Researcher: The site on our target, a pyridoxamine 5'-phosphate oxidase N-terminal domain-containing protein from Actinomycetota, sets greasy, aromatic surface beside charged and polar groups. A binder has to cover the first while satisfying the second.

The target sequence is: MNHPIASAKYVSFVSYRRDGTPVATPVWIAPLGNDFGFTIDNESGKAKRLAHTNRATIQQCDVKGKVAEGTPMYDCTAKVVLLGEAEIVRDAIAKKYGITYKVFSVYLWFTDRFGKKKHQPETAVIVSLAS

The starting 89-residue minibinder is: GSLSYSDRLRQTFMRFLHVVEEVLAEQGAPTISLRAYIAAVRFLHLVNAILDPDGEEEEESEEIAEERDRIIRVYLREVVRRELAAAAQ

Structure prediction before any mutation:
């Protein structure tokens, strides 16, 4: 896959509240065949918003979610996936981001072990571009 | 639509990586050792615990995030300097 999103380090993923308000967050995203995937936790606001509408948009961004003028915006649909499909997405993310993802896993482990809260189990979102 | 705790941890880590990249580029270093990386994420946890001790805010303010970035940058400059000095030996 040669789509610009496949090689983008950060992508702004936009999901929508019931009142139509957009909520944008930067994500790590990886190609999955003709689709894309990213991980979330099972209590993510993205999961809640996707439960009532599968509408989404994605756009390359910087780490803070800032989008440069003229950056292409892609309409898409998104769905939360569980179990084996979520593991496939996680593996794709690990493949794309490499050591970065391993160090992130160490950070999560450390925060669980020595922090006041524990991170929630991961699930995933599959993103399909509109065609 | 606030971020979940795990989403906040991911965003905190993304910002941390950006600071690592900035400092490496600034000092002309290609990378840091895995040991230094692990020590740096331990430091990141401690700084975050100081700046947000109870984890009660639904969303982190940009002011807190910028302060964390500043503290991490000072730390990483020293780490990278030491790693470059060690590599020159």
């Amino acid at each position: 896959m040669n789509h610009p999103i496949a090689s983008a380090k950060y992508v702004s993923f936009v999901s929508y509240r019931r009142d139509g308000t957009p909520v944008a967050t930067p994500v790590w995203i990886a190609p999955l065949g003709n689709d894309f995937g990213f991980t979330i936790d099972n209590e993510s606001g993205k999961a809640k918003r996707l439960a009532h509408t599968n509408r989404a948009t994605i756009q390359q961004c910087d780490v803070k979610g800032k989008v440069a003028e003229g950056t292409p915006m892609y309409d898409c649909t998104a769905k939360v996936v569980l179990l084996g499909e979520a593991e496939i997405v996680r593996d794709a993310i690990a493949k794309k981001y490499g050591i970065t993802y391993k160090v992130f896993s160490v950070y999560l482990w450390f925060t669980d072990r020595f922090g006041k809260k524990k991170h929630q189990p991961e699930t995933a979102v599959i993103v399909s571009l509109a065609s | 639509g606030s971020l979940s705790y795990s989403d906040r941890l991911r965003q905190t880590f993304m910002r941390f990586l950006h600071v690592v990249e900035e400092v490496l580029a600034e000092q002309g270093a290609p990378t840091i050792s895995l040991r230094a990386y692990i020590a740096a994420v331990r430091f990141l946890h401690l700084v975050n615990a100081i700046l947000d001790p109870d984890g009660e805010e639904e969303e982190e303010s940009e002011e807190i995030a910028e302060e964390r970035d500043r503290i991490i940058r000072v730390y990483l400059r020293e780490v990278v300097r030491r790693e470059l000095a060690a590599a020159a030996q």

How do they meet?

Modeller: All structures and binding effects here are computed predictions, not laboratory measurements. The binder's first helix lays L9, F13, M14 and L17 against a patch around target W28, F104 and Y107, and its second helix reaches target F110. Its N-terminal end meets polar target D41, S44 and K46. Each candidate is compared with the template, the best design so far.

Researcher: Does H45→F compromise recognition of the target?

Modeller: No, predicted recognition is unaffected. On the second helix, histidine already touches target F110 and T111. Phenylalanine also reaches target F114 and G115, but the wider contact brings no evident benefit, so the template stays.

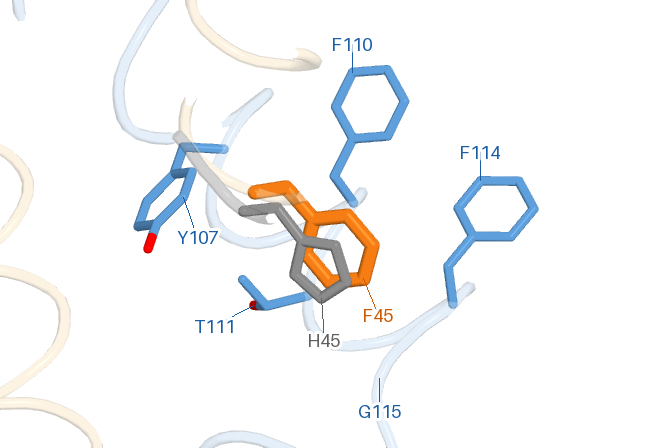
H45→F near target F110, T111, F114 and G115, with the old side chain gray, the new one orange and target residues blue. Only one of the repeated predictions is pictured each time, with dashes for its possible hydrogen bonds; the text counts only contacts that most of the models share.

Researcher: Does R10→Q make this a better binder?

Modeller: No, it is predicted to be no different. This first-helix arginine hydrogen-bonds to target T39 and pairs with target E122. Glutamine gives up both, keeps target F104 and adds W28, which suggests those polar links are dispensable. Arginine stays.

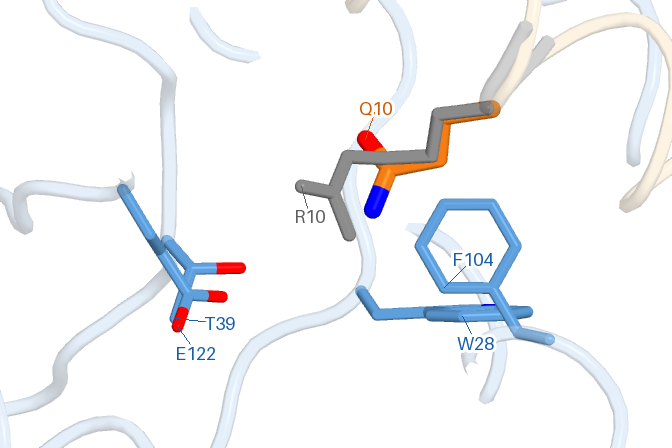
R10→Q with target W28, T39, F104 and E122.

Researcher: Is S2→T/R42→L expected to keep, gain or lose binding?

Modeller: It is likely to lose binding, and is dropped. Binder position 2, in the opening loop, still has no steady partner, and second-helix position 42 still touches target F110. Elsewhere, salt bridges from binder D54 to target K116 and binder E66 to target K64 disappear. That may matter, but neither mutation can be singled out.

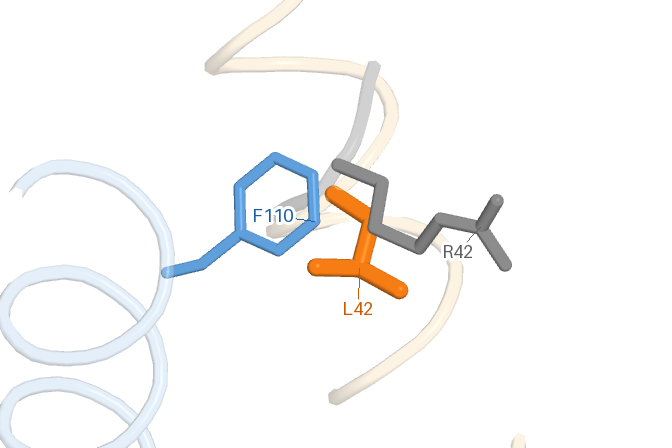
R42→L beside target F110.

Researcher: True or false: the Q11→L candidate binds less tightly than the template.

Modeller: False; modelled binding is roughly equal. Either side chain rests against target P26 from the first helix, so extra hydrophobicity seems to buy nothing there. Glutamine remains.

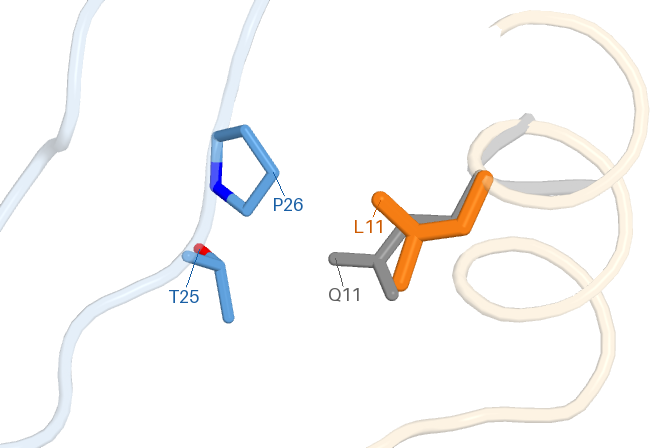
Q11→L beside target T25 and P26.

Researcher: Say whether L17→S/E21→P raises binding.

Modeller: It doesn't; predicted binding falls sharply, and the pair is discarded. Binder L17 lies against target W28 and T100, and binder E21 pairs with target K9, whereas the candidate cannot be placed reliably. Serine removes nonpolar bulk, while proline removes a charge and may distort the first helix. Either could be responsible.

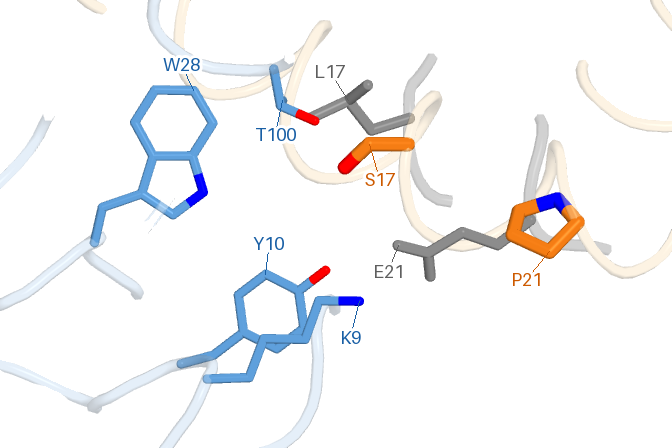
L17→S/E21→P with target K9, Y10, W28 and T100.

Researcher: What is the net effect of G1→N?

Modeller: No net effect is predicted, so glycine stays. The binder's first residue goes from grazing target R17 and V23 to grazing R17 and R49, probably too loosely to matter.

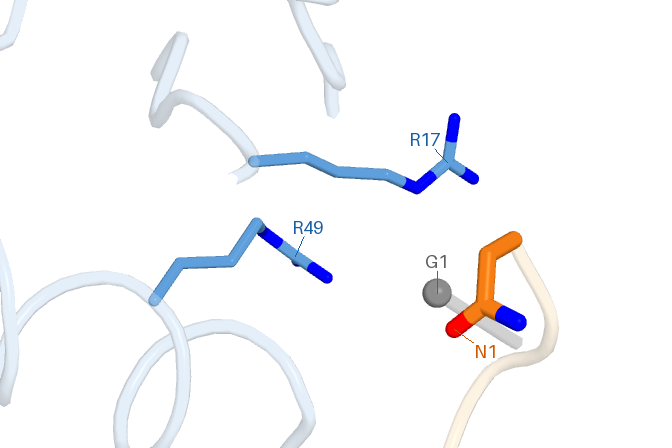
G1→N near target R17 and R49.

Researcher: Does S2→N compromise recognition?

Modeller: No, computed recognition is about the same. Asparagine gives this unpartnered loop position a hydrogen bond to target R17, but an exposed bond may gain little over bonding to water. The template is unchanged.

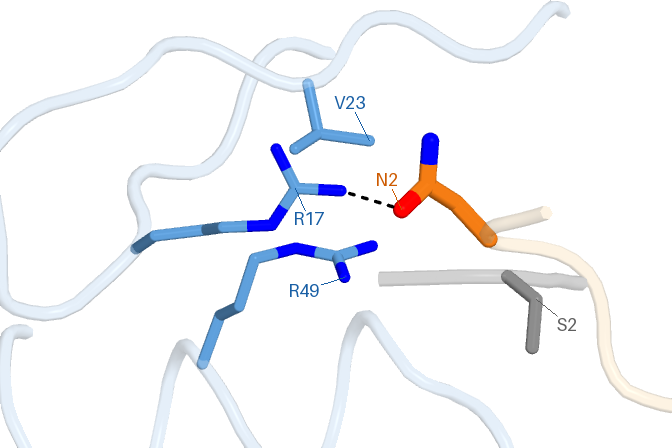
S2→N near target R17, V23 and R49.

Researcher: Does D7→E make this a better binder?

Modeller: Yes, it is predicted to, and it becomes the template. Early in the first helix, both acids hydrogen-bond to target S44 and form a salt bridge with target K46, despite the like charge of target D41 nearby. Glutamate also nestles against S44. Its extra methylene plausibly improves the fit, although binder S6 loses its hydrogen bond to D41.

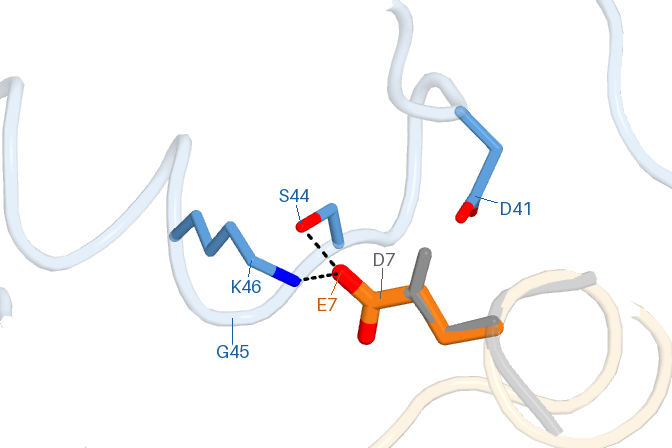
D7→E with target D41, S44, G45 and K46.

Researcher: On this template, is H45→F expected to keep, gain or lose binding?

Modeller: It is likely to keep it. Histidine now reaches target F110, T111 and F114, and phenylalanine adds only G115. Either ring apparently serves, and histidine is retained.

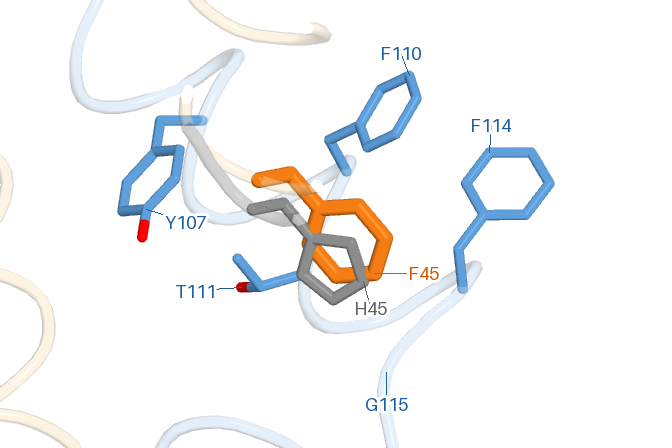
H45→F with target F110, T111, F114 and G115.

Researcher: True or false: M14→V binds less tightly than the template.

Modeller: False; predicted binding is roughly equal. Valine keeps this first-helix position against target Y10 and W28, trading V27 for V63. Binder R10 loses its salt bridge to target E122, again without evident cost. Methionine stays.

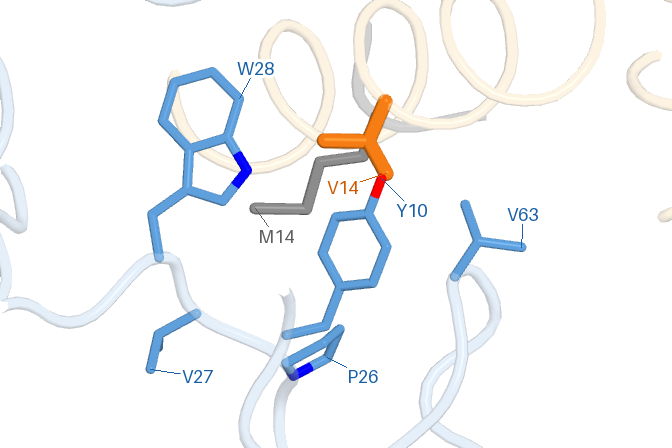
M14→V among target Y10, V27, W28 and V63.

Researcher: Say whether E7→K/L44→F raises binding.

Modeller: It doesn't; modelled binding drops steeply, so the template stands. Lysine loses glutamate's links to target S44 and K46, and second-helix F44 only brushes target Y107, where leucine sat firmly. The binder shifts, and its S4 lets go of target D41 and E43. A positive charge facing K46 is a plausible cause, but the bulkier F44 may contribute.

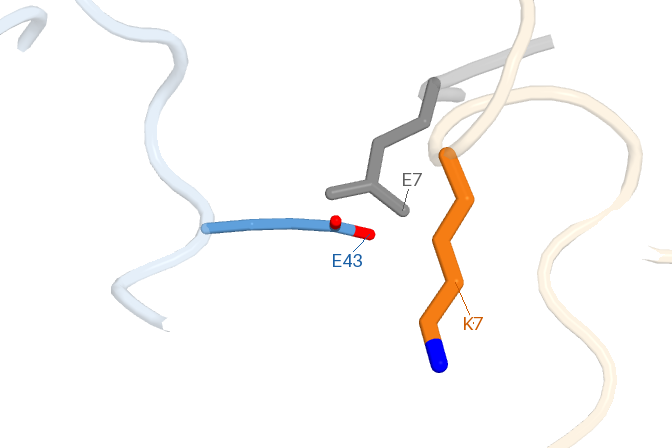
E7→K near target E43, with the old binder laid onto the new pose.

Researcher: What is the net effect of F13→T?

Modeller: A net loss in predicted binding, so phenylalanine stays. From the first helix, its ring sits among target W28, V103, F104 and Y107. Threonine reaches only F104 and Y107, presumably leaving this hydrophobic hollow underfilled.

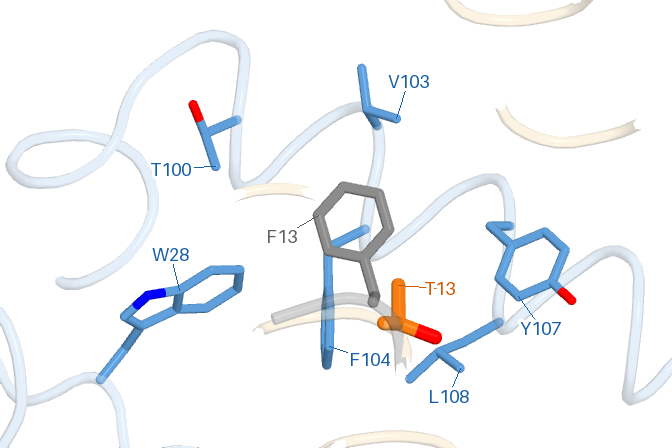
F13→T among target W28, V103, F104 and Y107.

Researcher: Does S2→E/I50→E compromise recognition?

Modeller: No, predicted recognition improves, and both mutations join the template. Where serine only skimmed the surface, binder E2 forms a salt bridge with target R17 and leans on target V23. Second-helix position 50 has no steady target contact before or after. The new charge pair is the visible explanation, but its share is not isolated.

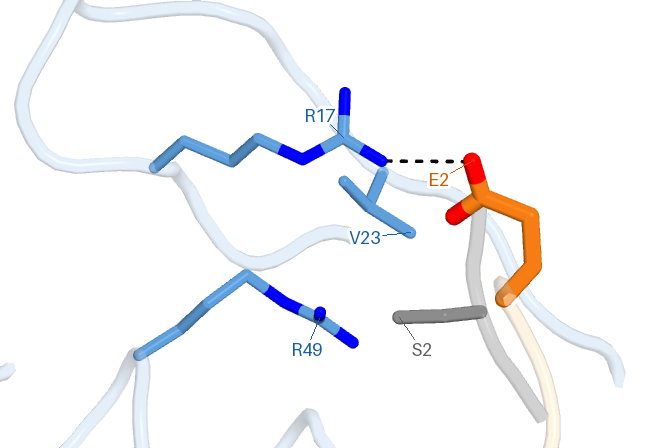
S2→E with target R17, V23 and R49.

Researcher: Does E7→S make this a better binder?

Modeller: No, a far worse one by prediction, so glutamate stays. Serine loses the bonds to target S44 and K46 and scarcely reaches target D41. As a lone mutation, it suggests that the acid's attractions far outweigh any repulsion from D41.

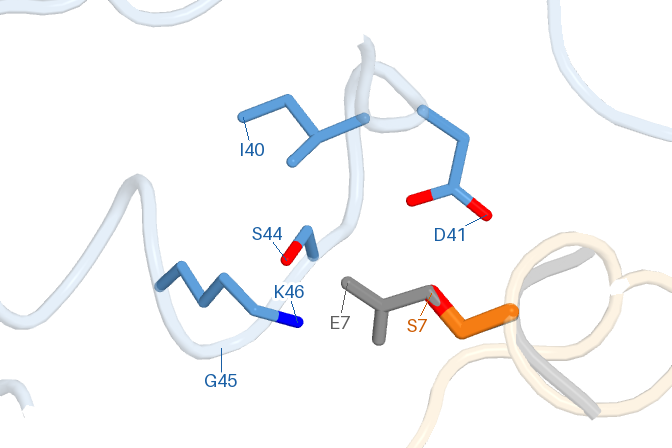
E7→S with target D41, S44 and K46.

Researcher: Is S6→T/L17→W expected to keep, gain or lose binding?

Modeller: It is likely to gain binding, and both first-helix mutations are carried forward. Threonine keeps serine's contact with target D41 and its bond to the target Q120 backbone, adding further hydrogen bonding with Q120 and contact with H119. Binder L17 touches only target T100 in the template; tryptophan spreads across I99, T100 and V103 and hydrogen-bonds to T100. Better polar anchoring, broader burial or both could explain the gain.

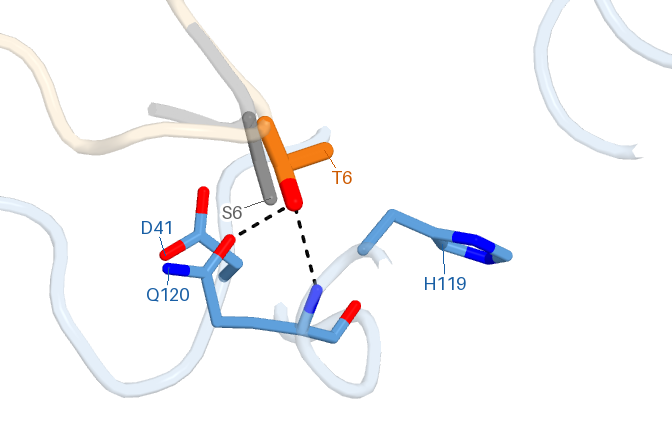
S6→T with target D41, H119 and Q120.

Researcher: True or false: S4→T/G55→D binds less tightly than the template.

Modeller: True, it is predicted to bind far less tightly, and is not kept. In the template's loops, binder S4 hydrogen-bonds to target D41 and touches E43, while binder G55 grazes target K117. The candidate has no dependable placement, so its contacts cannot explain the loss. Threonine's branch might crowd the site, or aspartate might restrict a loop that needs glycine's flexibility.

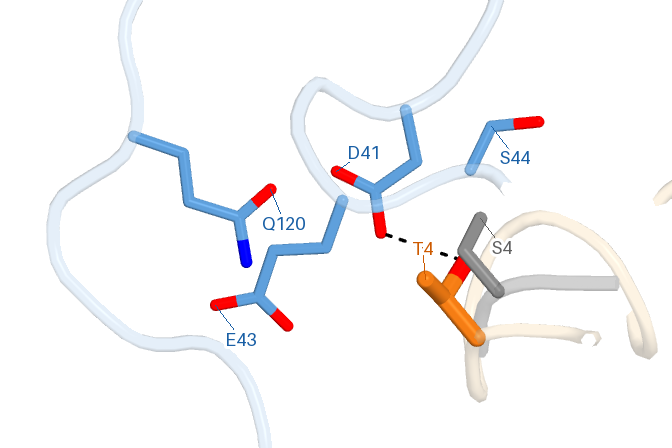
S4→T with target D41, E43, S44 and Q120.

Researcher: Which design is best overall?

Modeller: The one carrying S2→E/S6→T/D7→E/L17→W/I50→E. It is predicted to bind far better than the start, with a confidently modelled interface.

Its sequence is: GELSYTERLRQTFMRFWHVVEEVLAEQGAPTISLRAYIAAVRFLHLVNAELDPDGEEEEESEEIAEERDRIIRVYLREVVRRELAAAAQ

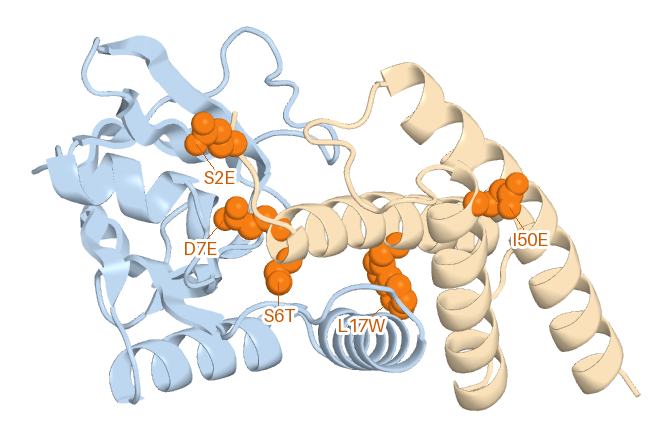
The final complex, with the target pale blue, the binder pale orange and side chains that differ from the start as orange spheres.

Researcher: What does this target want from a binder?

Modeller: The predictions most clearly favor an acid at binder position 7, preferably glutamate, facing target S44 and K46, and a large hydrophobic ring at 13 among target W28, F104 and Y107. They also favor threonine at 6 by target Q120 together with tryptophan at 17 over target I99, T100 and V103. Glutamates at binder 2 and 50 are favored as a pair, though the link to target R17 is not steady in the final design. Binder positions 1, 10, 11, 14 and 45 tolerate the substitutions tried, without gain.

The predictions argue against removing the acid at 7 or shrinking 13. They also disfavor S2→T/R42→L and, more strongly, L17→S/E21→P, E7→K/L44→F and S4→T/G55→D, with the blame within each pair unresolved.